# Reading a minibinder's interface with a Listeria protein

The starting design is an 82-residue minibinder that rests its second and third helices against strands and loops of an Immunity protein 40 domain-containing protein from Listeria.

Target sequence: MNSNHLEAIQKIIPKSTWSKKINLEDSVGVNEVAWHYSDVVQVINILTRNGYIILGGDVYQLLNNSIKVTYDNWYINAEENAEGIRLSEEKAKDYIESYFERFGENFIYSIVYKKI

Starting design: MTVDEVYDQAIEYTEQFRNGEITAEELHFLGRDLPKEHIEKLTPEDKKTFLQAGIIIRKQPADKIPDLVLDLLKEAKEKRNQ

Modelled complex:
Amino acid sequence: MNSNHLEAIQKIIPKSTWSKKINLEDSVGVNEVAWHYSDVVQVINILTRNGYIILGGDVYQLLNNSIKVTYDNWYINAEENAEGIRLSEEKAKDYIESYFERFGENFIYSIVYKKI
Amino acid sequence: MTVDEVYDQAIEYTEQFRNGEITAEELHFLGRDLPKEHIEKLTPEDKKTFLQAGIIIRKQPADKIPDLVLDLLKEAKEKRNQ
Repeated sequence: MNSNHLEAIQKIIPKSTWSKKINLEDSVGVNEVAWHYSDVVQVINILTRNGYIILGGDVYQLLNNSIKVTYDNWYINAEENAEGIRLSEEKAKDYIESYFERFGENFIYSIVYKKI
Repeated sequence: MTVDEVYDQAIEYTEQFRNGEITAEELHFLGRDLPKEHIEKLTPEDKKTFLQAGIIIRKQPADKIPDLVLDLLKEAKEKRNQ
């Protein structure tokens, strides 16, 4: 997996939000980034407005000097059209909001997305 | 279940997907739940491997998933046993 998917979305995400990303490669070994709850919701809104479908995502626990894989996640199999984008956004936000309400601030979220 | 058996089970799920016996959605849940149930036994490298497999399953076209996931799992299992 290469970093081209990150470069594409960096162009449409505000610099202040982009600067809050947490790079997972050094701590977890995946070429992905994560955000805290309020930032990732903004990222999702921006992506879906720009024709991205949110295929799913993963939750990580943020500890003092480490990031722990939880394997908590969501997945959606939706059509690659406007309705599928809307459903994927709704599913992602519902999952992340519920997770945040249940478990609090010490978790970060990565998303898997595709421009359609 | 030993960690070797966890890898063997994940390989079996992936072969079932290739053969049309389960869907990608079923593979996704089985692939996540399986490493989660055994998380206390997994090294950081094992955890990375199963996380990468899940990303492949969600992002890659269905016809590319089996080879990519099997290569990943078999390589990681082989390295554990060296």

Binder Arg32, Pro35, Lys36, Ile39, Lys47, Phe50 and Leu51 gather around the target's Tyr71, while binder Glu25 and His28 lie against its Tyr75. Salt bridges join binder Arg32 and Arg58 to target Asp58, and binder Lys36 to target Asp72.

All structures and outcomes here are computed, and none has been checked by experiment. Each set of mutations is made in the working design, the best binder so far, and judged against it.

## Design 1

What happens with p.His28Phe, p.Pro35Leu and p.Leu51Gln?

The design underperforms badly in silico and has no reliable pose. Phenylalanine cannot keep histidine's hydrogen bond to target Asn73, leucine adds bulk beside target Tyr71, and glutamine brings polarity to the target's hydrophobic Val30 and Val69. Any of these could contribute.

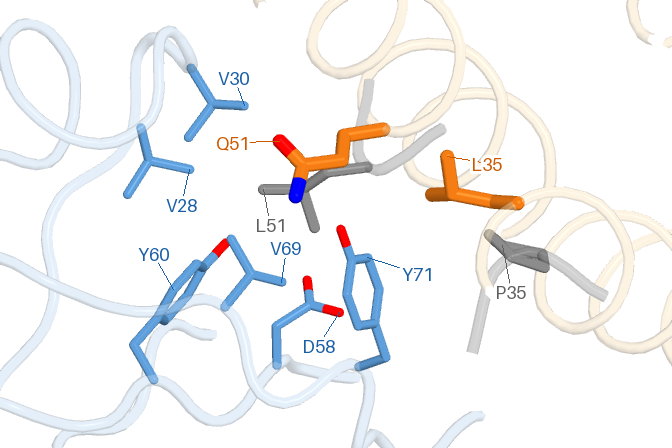
Mutations p.Leu51Gln and p.Pro35Leu near target Val30, Val69 and Tyr71, with old side chains gray, new ones orange and target residues blue. Only one of the repeated predictions is pictured each time, with dashes for its possible hydrogen bonds; the text goes by what most predictions agree on, which may be fewer bonds.

## Design 2

How do p.Arg32Met, p.Lys48Glu and p.Phe50His fare?

Predicted affinity falls sharply, and the placement becomes uncertain. Methionine cannot form arginine's salt bridge to target Asp58, which may matter, but the charge beside target Gly29 also reverses and a more polar ring replaces the one against target Tyr71.

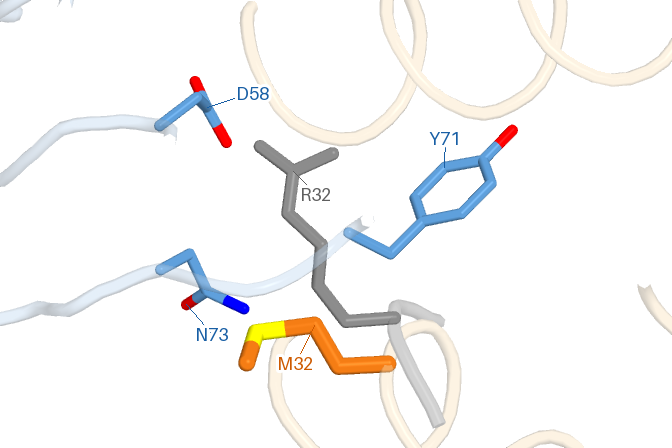
Mutation p.Arg32Met, laid onto the earlier design's pose, with target Asp58, Tyr71 and Asn73.

## Design 3

What follows from p.Lys48Arg and p.Leu51Met?

Predicted affinity is higher, and this becomes the working design. Arg48 touches target Gly29 as lysine did. Met51 keeps target Val69 and Tyr71 but trades Val30 for Asp58 and Tyr60, so its flexible chain may fit this patch better. Elsewhere, binder Phe29 meets target Tyr75 and binder Arg32 gains a hydrogen bond to target Asn73.

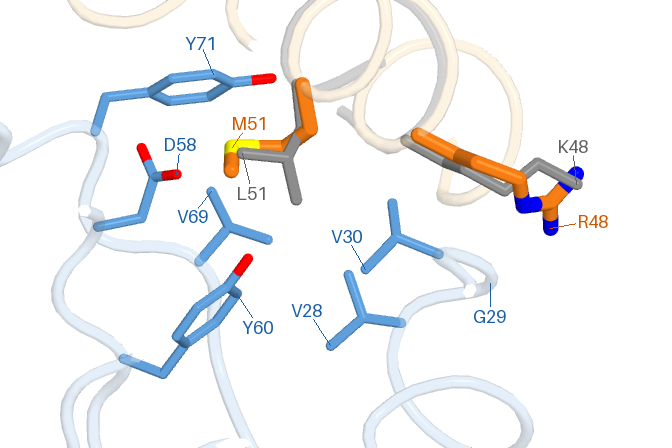
Mutations p.Leu51Met and p.Lys48Arg with target Gly29, Tyr60, Val69 and Tyr71.

## Design 4

What is the effect of p.His28Phe, p.Arg48Lys and p.Lys59Tyr?

They are expected to hurt greatly, and no dependable pose emerges. Binder position 28 again loses its ability to hydrogen-bond, and a bulky ring may fit poorly where Lys59 lay against target Leu55 and Val112. The individual effects cannot be separated.

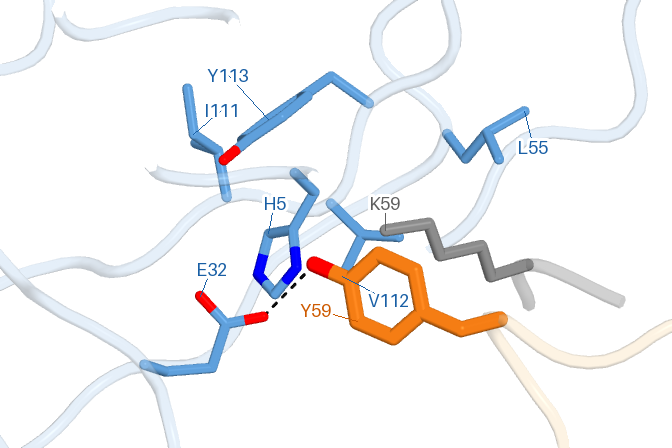
Mutation p.Lys59Tyr with target Leu55, Val112 and Tyr113.

## Design 5

Where do p.Ala24Ile, p.Arg32His and p.Lys59Val lead?

Predicted affinity is far lower, with no convincing docked arrangement. Histidine may be too short to copy Arg32's hydrogen bonds to target Asn73. The other mutations put branched side chains at the fringe of target Tyr75 and beside Val112, and may share the blame.

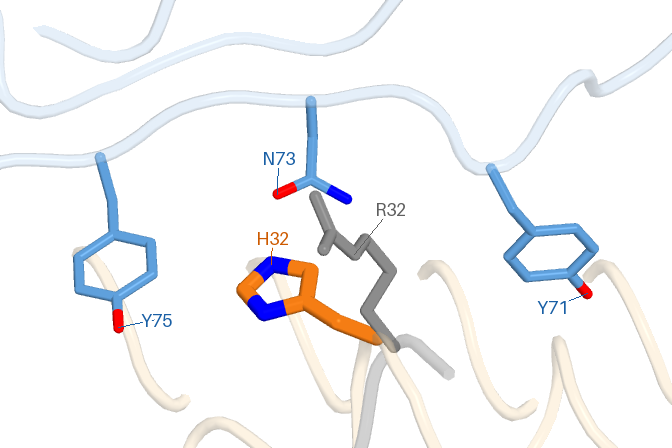
Mutation p.Arg32His with target Tyr71, Asn73 and Tyr75.

## Design 6

How does the binder respond to p.Leu42Tyr and p.Arg48Lys?

It underperforms by a wide margin in silico, and the contacts do not show why. Lys48 still meets target Gly29, and neither leucine nor tyrosine at binder loop position 42 touches the target consistently.

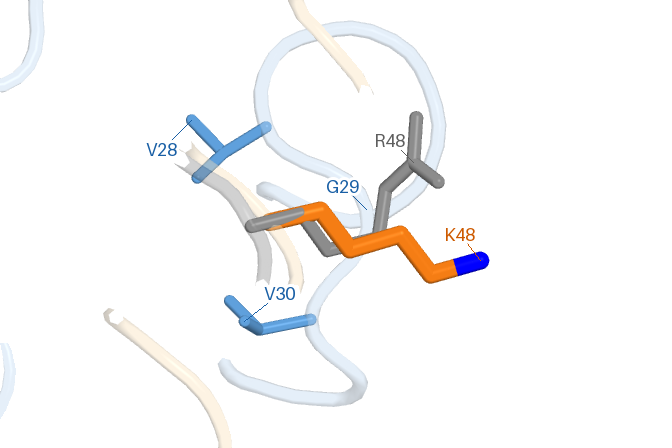
Mutation p.Arg48Lys with target Val28, Gly29 and Val30.

## Design 7

What comes of p.Glu25Ala and p.Arg32Val?

Predicted affinity falls steeply, and the pose is unresolved. Alanine offers less surface to target Tyr75, while valine has no side-chain hydrogen-bond donor for target Asn73. Shortening both residues probably weakens the second helix's hold.

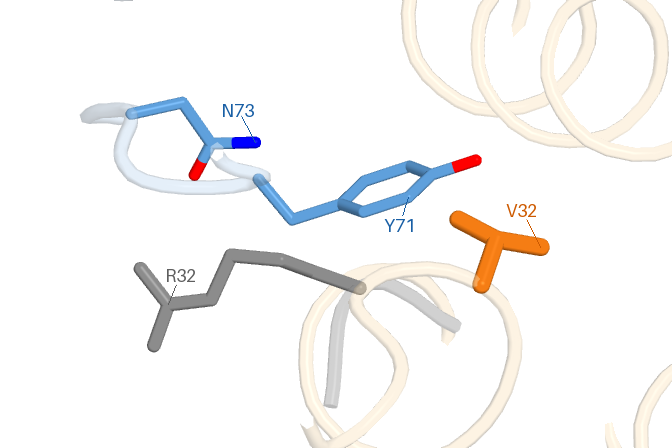
Mutation p.Arg32Val, laid onto the earlier design's pose, with target Tyr71 and Asn73.

## Design 8

What do p.Glu25Gln, p.Lys47His and p.Arg48Lys do together?

The design strongly outperforms in silico and takes over as the working design. Lys47 made only a backbone hydrogen bond with target Tyr71, whereas His47 both hydrogen-bonds to that residue and nestles against it and Val69, a plausible source of the gain. Gln25 and Lys48 keep their predecessors' contacts, so lysine 48 alone is unlikely to explain designs 4 and 6.

Binder Arg32 exchanges a hydrogen bond to target Asn73 for the Asp58 salt bridge. Binder Ile55 reaches target Val30, and binder Arg58 bonds to the backbone of target Trp74.

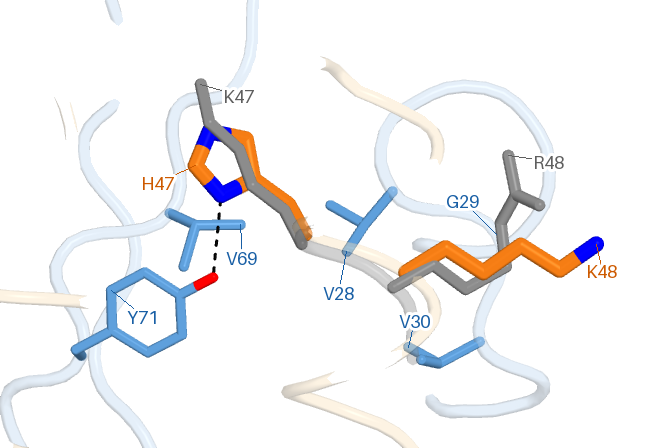
Mutations p.Arg48Lys and p.Lys47His with target Gly29, Val69 and Tyr71.

## Design 9

How do p.His47Asp, p.Met51Glu and p.Ile55Val compare?

Predicted affinity is lower. Asp47 preserves histidine's contacts. Glu51 hydrogen-bonds to target Tyr60 and reaches Val28 but leaves Asp58 and Tyr71, while binder Val55 loses target Glu32. Although new contacts form at binder Leu42 and Gln52, placing two carboxylates on a largely hydrophobic patch may cost more than those repay.

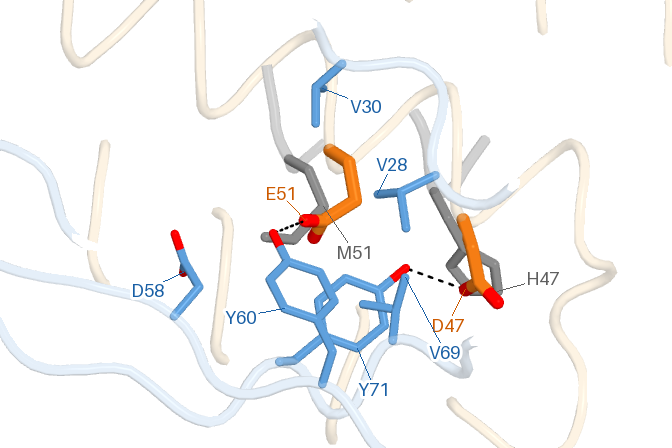
Mutations p.Met51Glu and p.His47Asp with target Asp58, Tyr60, Val69 and Tyr71.

## Design 10

What results from p.Gln25Ile, p.Lys36Ile and p.Arg58Ile?

The trio is expected to hurt severely, leaving no trustworthy pose. Isoleucine cannot replace the salt bridges from binder Lys36 to target Asp72 and from binder Arg58 to target Asp58, nor that arginine's bonds to the target backbone at Gly57 and Trp74. These losses seem likelier causes than the change beside target Tyr75.

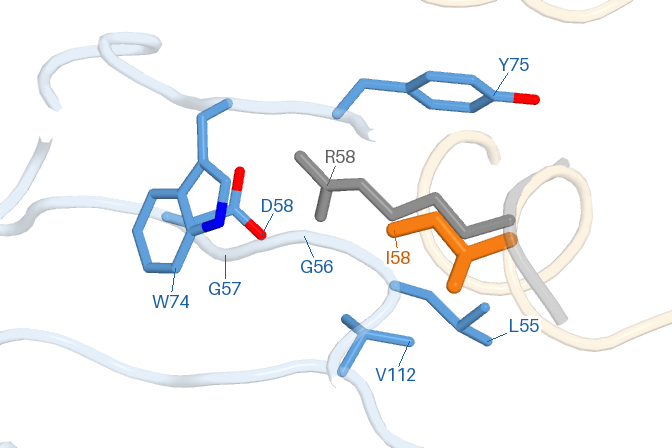
Mutation p.Arg58Ile, laid onto the earlier design's pose, with target Gly57, Asp58 and Trp74.

## Design 11

What changes with p.Gln25Gly, p.Leu42Phe and p.Phe50Leu?

Predicted affinity falls. Phe42 and Leu50 both contact target Tyr71, but Gly25 only grazes target Tyr75, and glycine tends to loosen helices. The second helix seems less well seated: binder Phe29 leaves target Tyr75, and binder Arg32 loses target Asp58 and Tyr71.

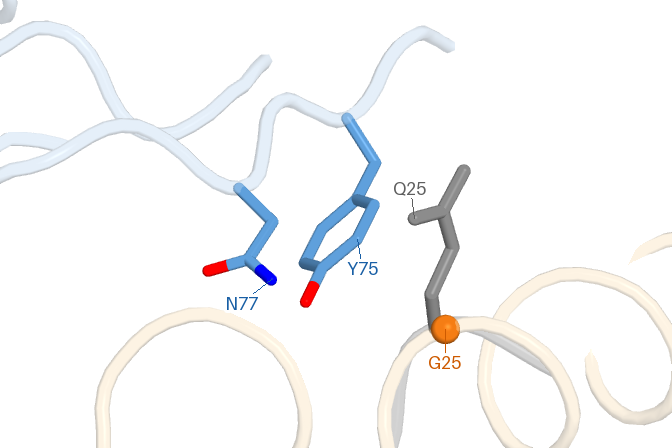
Mutation p.Gln25Gly with target Tyr75 and Asn77.

## Design 12

What about p.Gln25Met, p.Lys36Leu and p.Leu42Glu?

This design underperforms heavily in silico and cannot be placed with confidence. As in design 10, binder positions 25 and 36 both turn hydrophobic, ruling out the salt bridge to target Asp72. That loss is a reasonable suspect, though Glu42 also adds charge near target Tyr71.

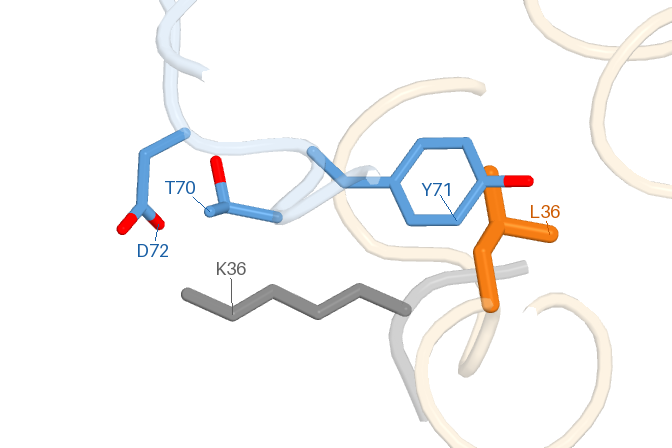
Mutation p.Lys36Leu, laid onto the earlier design's pose, with target Thr70, Tyr71 and Asp72.

## Design 13

How do p.His28Phe and p.Lys59Gln turn out?

They are expected to hurt. Phe28 lies against target Asn73 and Tyr75 without histidine's hydrogen bond, and binder Arg32 no longer presses on Asn73. Gln59 keeps lysine's contact with target Val112. The disturbance around Asn73 may explain the result, though phenylalanine evidently allows a pose.

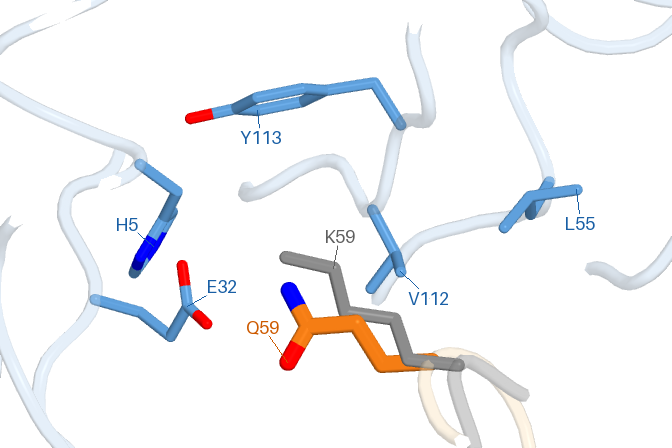
Mutation p.Lys59Gln with target Leu55, Val112 and Tyr113.

## Design 14

What do p.Arg32Asp and p.Lys48Asp bring?

Predicted affinity is much lower, and no credible pose remains. Asp32 puts a negative charge where arginine paired with target Asp58, so repulsion is plausible. The accompanying charge reversal beside target Gly29 could also contribute.

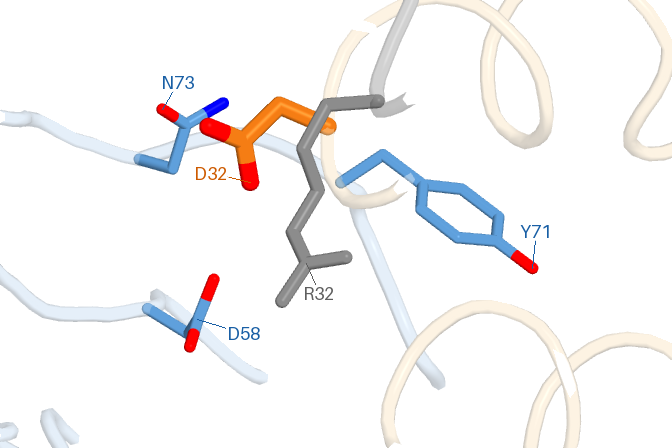
Mutation p.Arg32Asp, laid onto the earlier design's pose, with target Asp58, Tyr71 and Asn73.

## Design 15

What is the outcome of p.Phe29Asp, p.Pro35Ala and p.Lys59Leu?

Predicted affinity rises, making this the working design. Leu59 keeps target Val112 and adds Met1, both suitable hydrophobic partners. Ala35 still touches target Tyr71 and may suit the helix better than proline. Asp29 gives up phenylalanine's contact with target Tyr75.

Binder Gln25 now hydrogen-bonds to the target's Tyr75 backbone, and binder Arg32 bonds to target Asn73 instead of Asp58. Binder His28 loses its Asn73 bond and binder Ile55 leaves target Glu32, so neither contact appears essential.

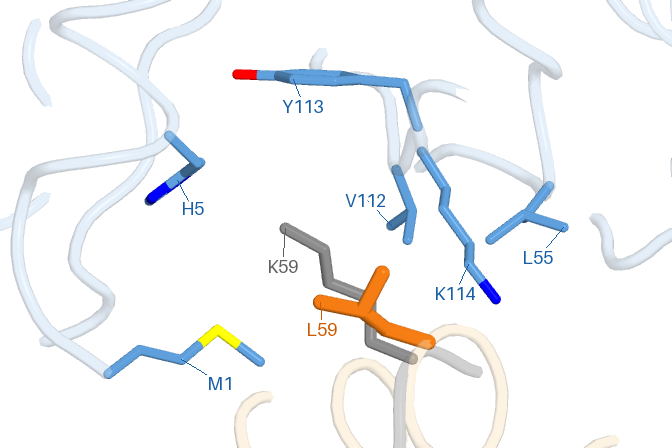
Mutation p.Lys59Leu with target Met1, Leu55 and Val112.

## Design 16

What happens under p.Ala35Phe, p.Ile55His and p.Ile57Glu?

The design underperforms in silico. Phe35 stays against target Tyr71, and Glu57 remains marginal to target Tyr75. His55 trades target Val30 for Met1, Glu32 and Val112. Binder His28 regains its bond to target Asn73 and binder Leu42 meets target Tyr71, but binder Arg32 loses its Asn73 hydrogen bonds. That loss, or leaving Val30, may outweigh the gains.

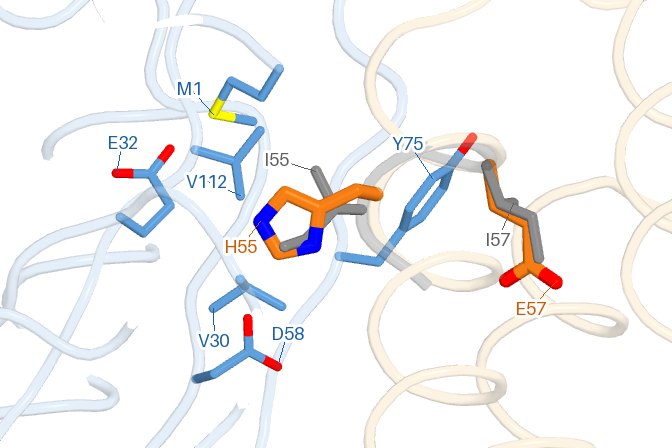
Mutations p.Ile55His and p.Ile57Glu with target Met1, Val30, Glu32, Tyr75 and Val112.

## The resulting binder

Design 15 is the best overall, with a confidently modelled interface and far higher predicted affinity than the start. It carries p.Glu25Gln, p.Phe29Asp, p.Pro35Ala, p.Lys47His, p.Leu51Met and p.Lys59Leu.

Final sequence: MTVDEVYDQAIEYTEQFRNGEITAQELHDLGRDLAKEHIEKLTPEDHKTFMQAGIIIRLQPADKIPDLVLDLLKEAKEKRNQ

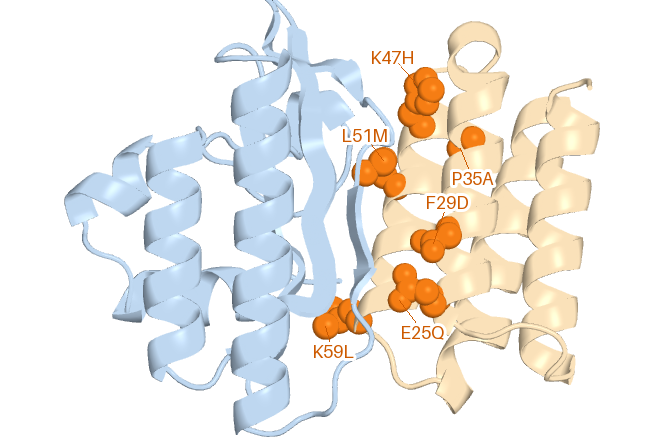
The whole final complex, with the target pale blue, the binder pale orange and side chains that differ from the start as orange spheres.

## What the target wants

The predictions favor enclosing target Tyr71 with binder Ala35, Ile39, His47, Phe50 and Met51, the methionine extending to target Tyr60 and Val69. They also favor hydrophobic side chains at binder 55 and 59, facing target Val30, Met1 and Val112, and Gln25 and His28 along target Tyr75.

Long, positively charged side chains appear to anchor the interface: binder Arg32 at target Asn73 or Asp58, binder Lys36 at target Asp72, and binder Arg58 at target Asp58 and the nearby backbone. Every design replacing one of them loses its reliable pose.

The predictions disfavor those replacements, as well as glycine at binder 25, phenylalanine at 28, acidic residues at 48, and glutamine or glutamate at 51. Because mutations always arrive in groups, each of these preferences remains an inference.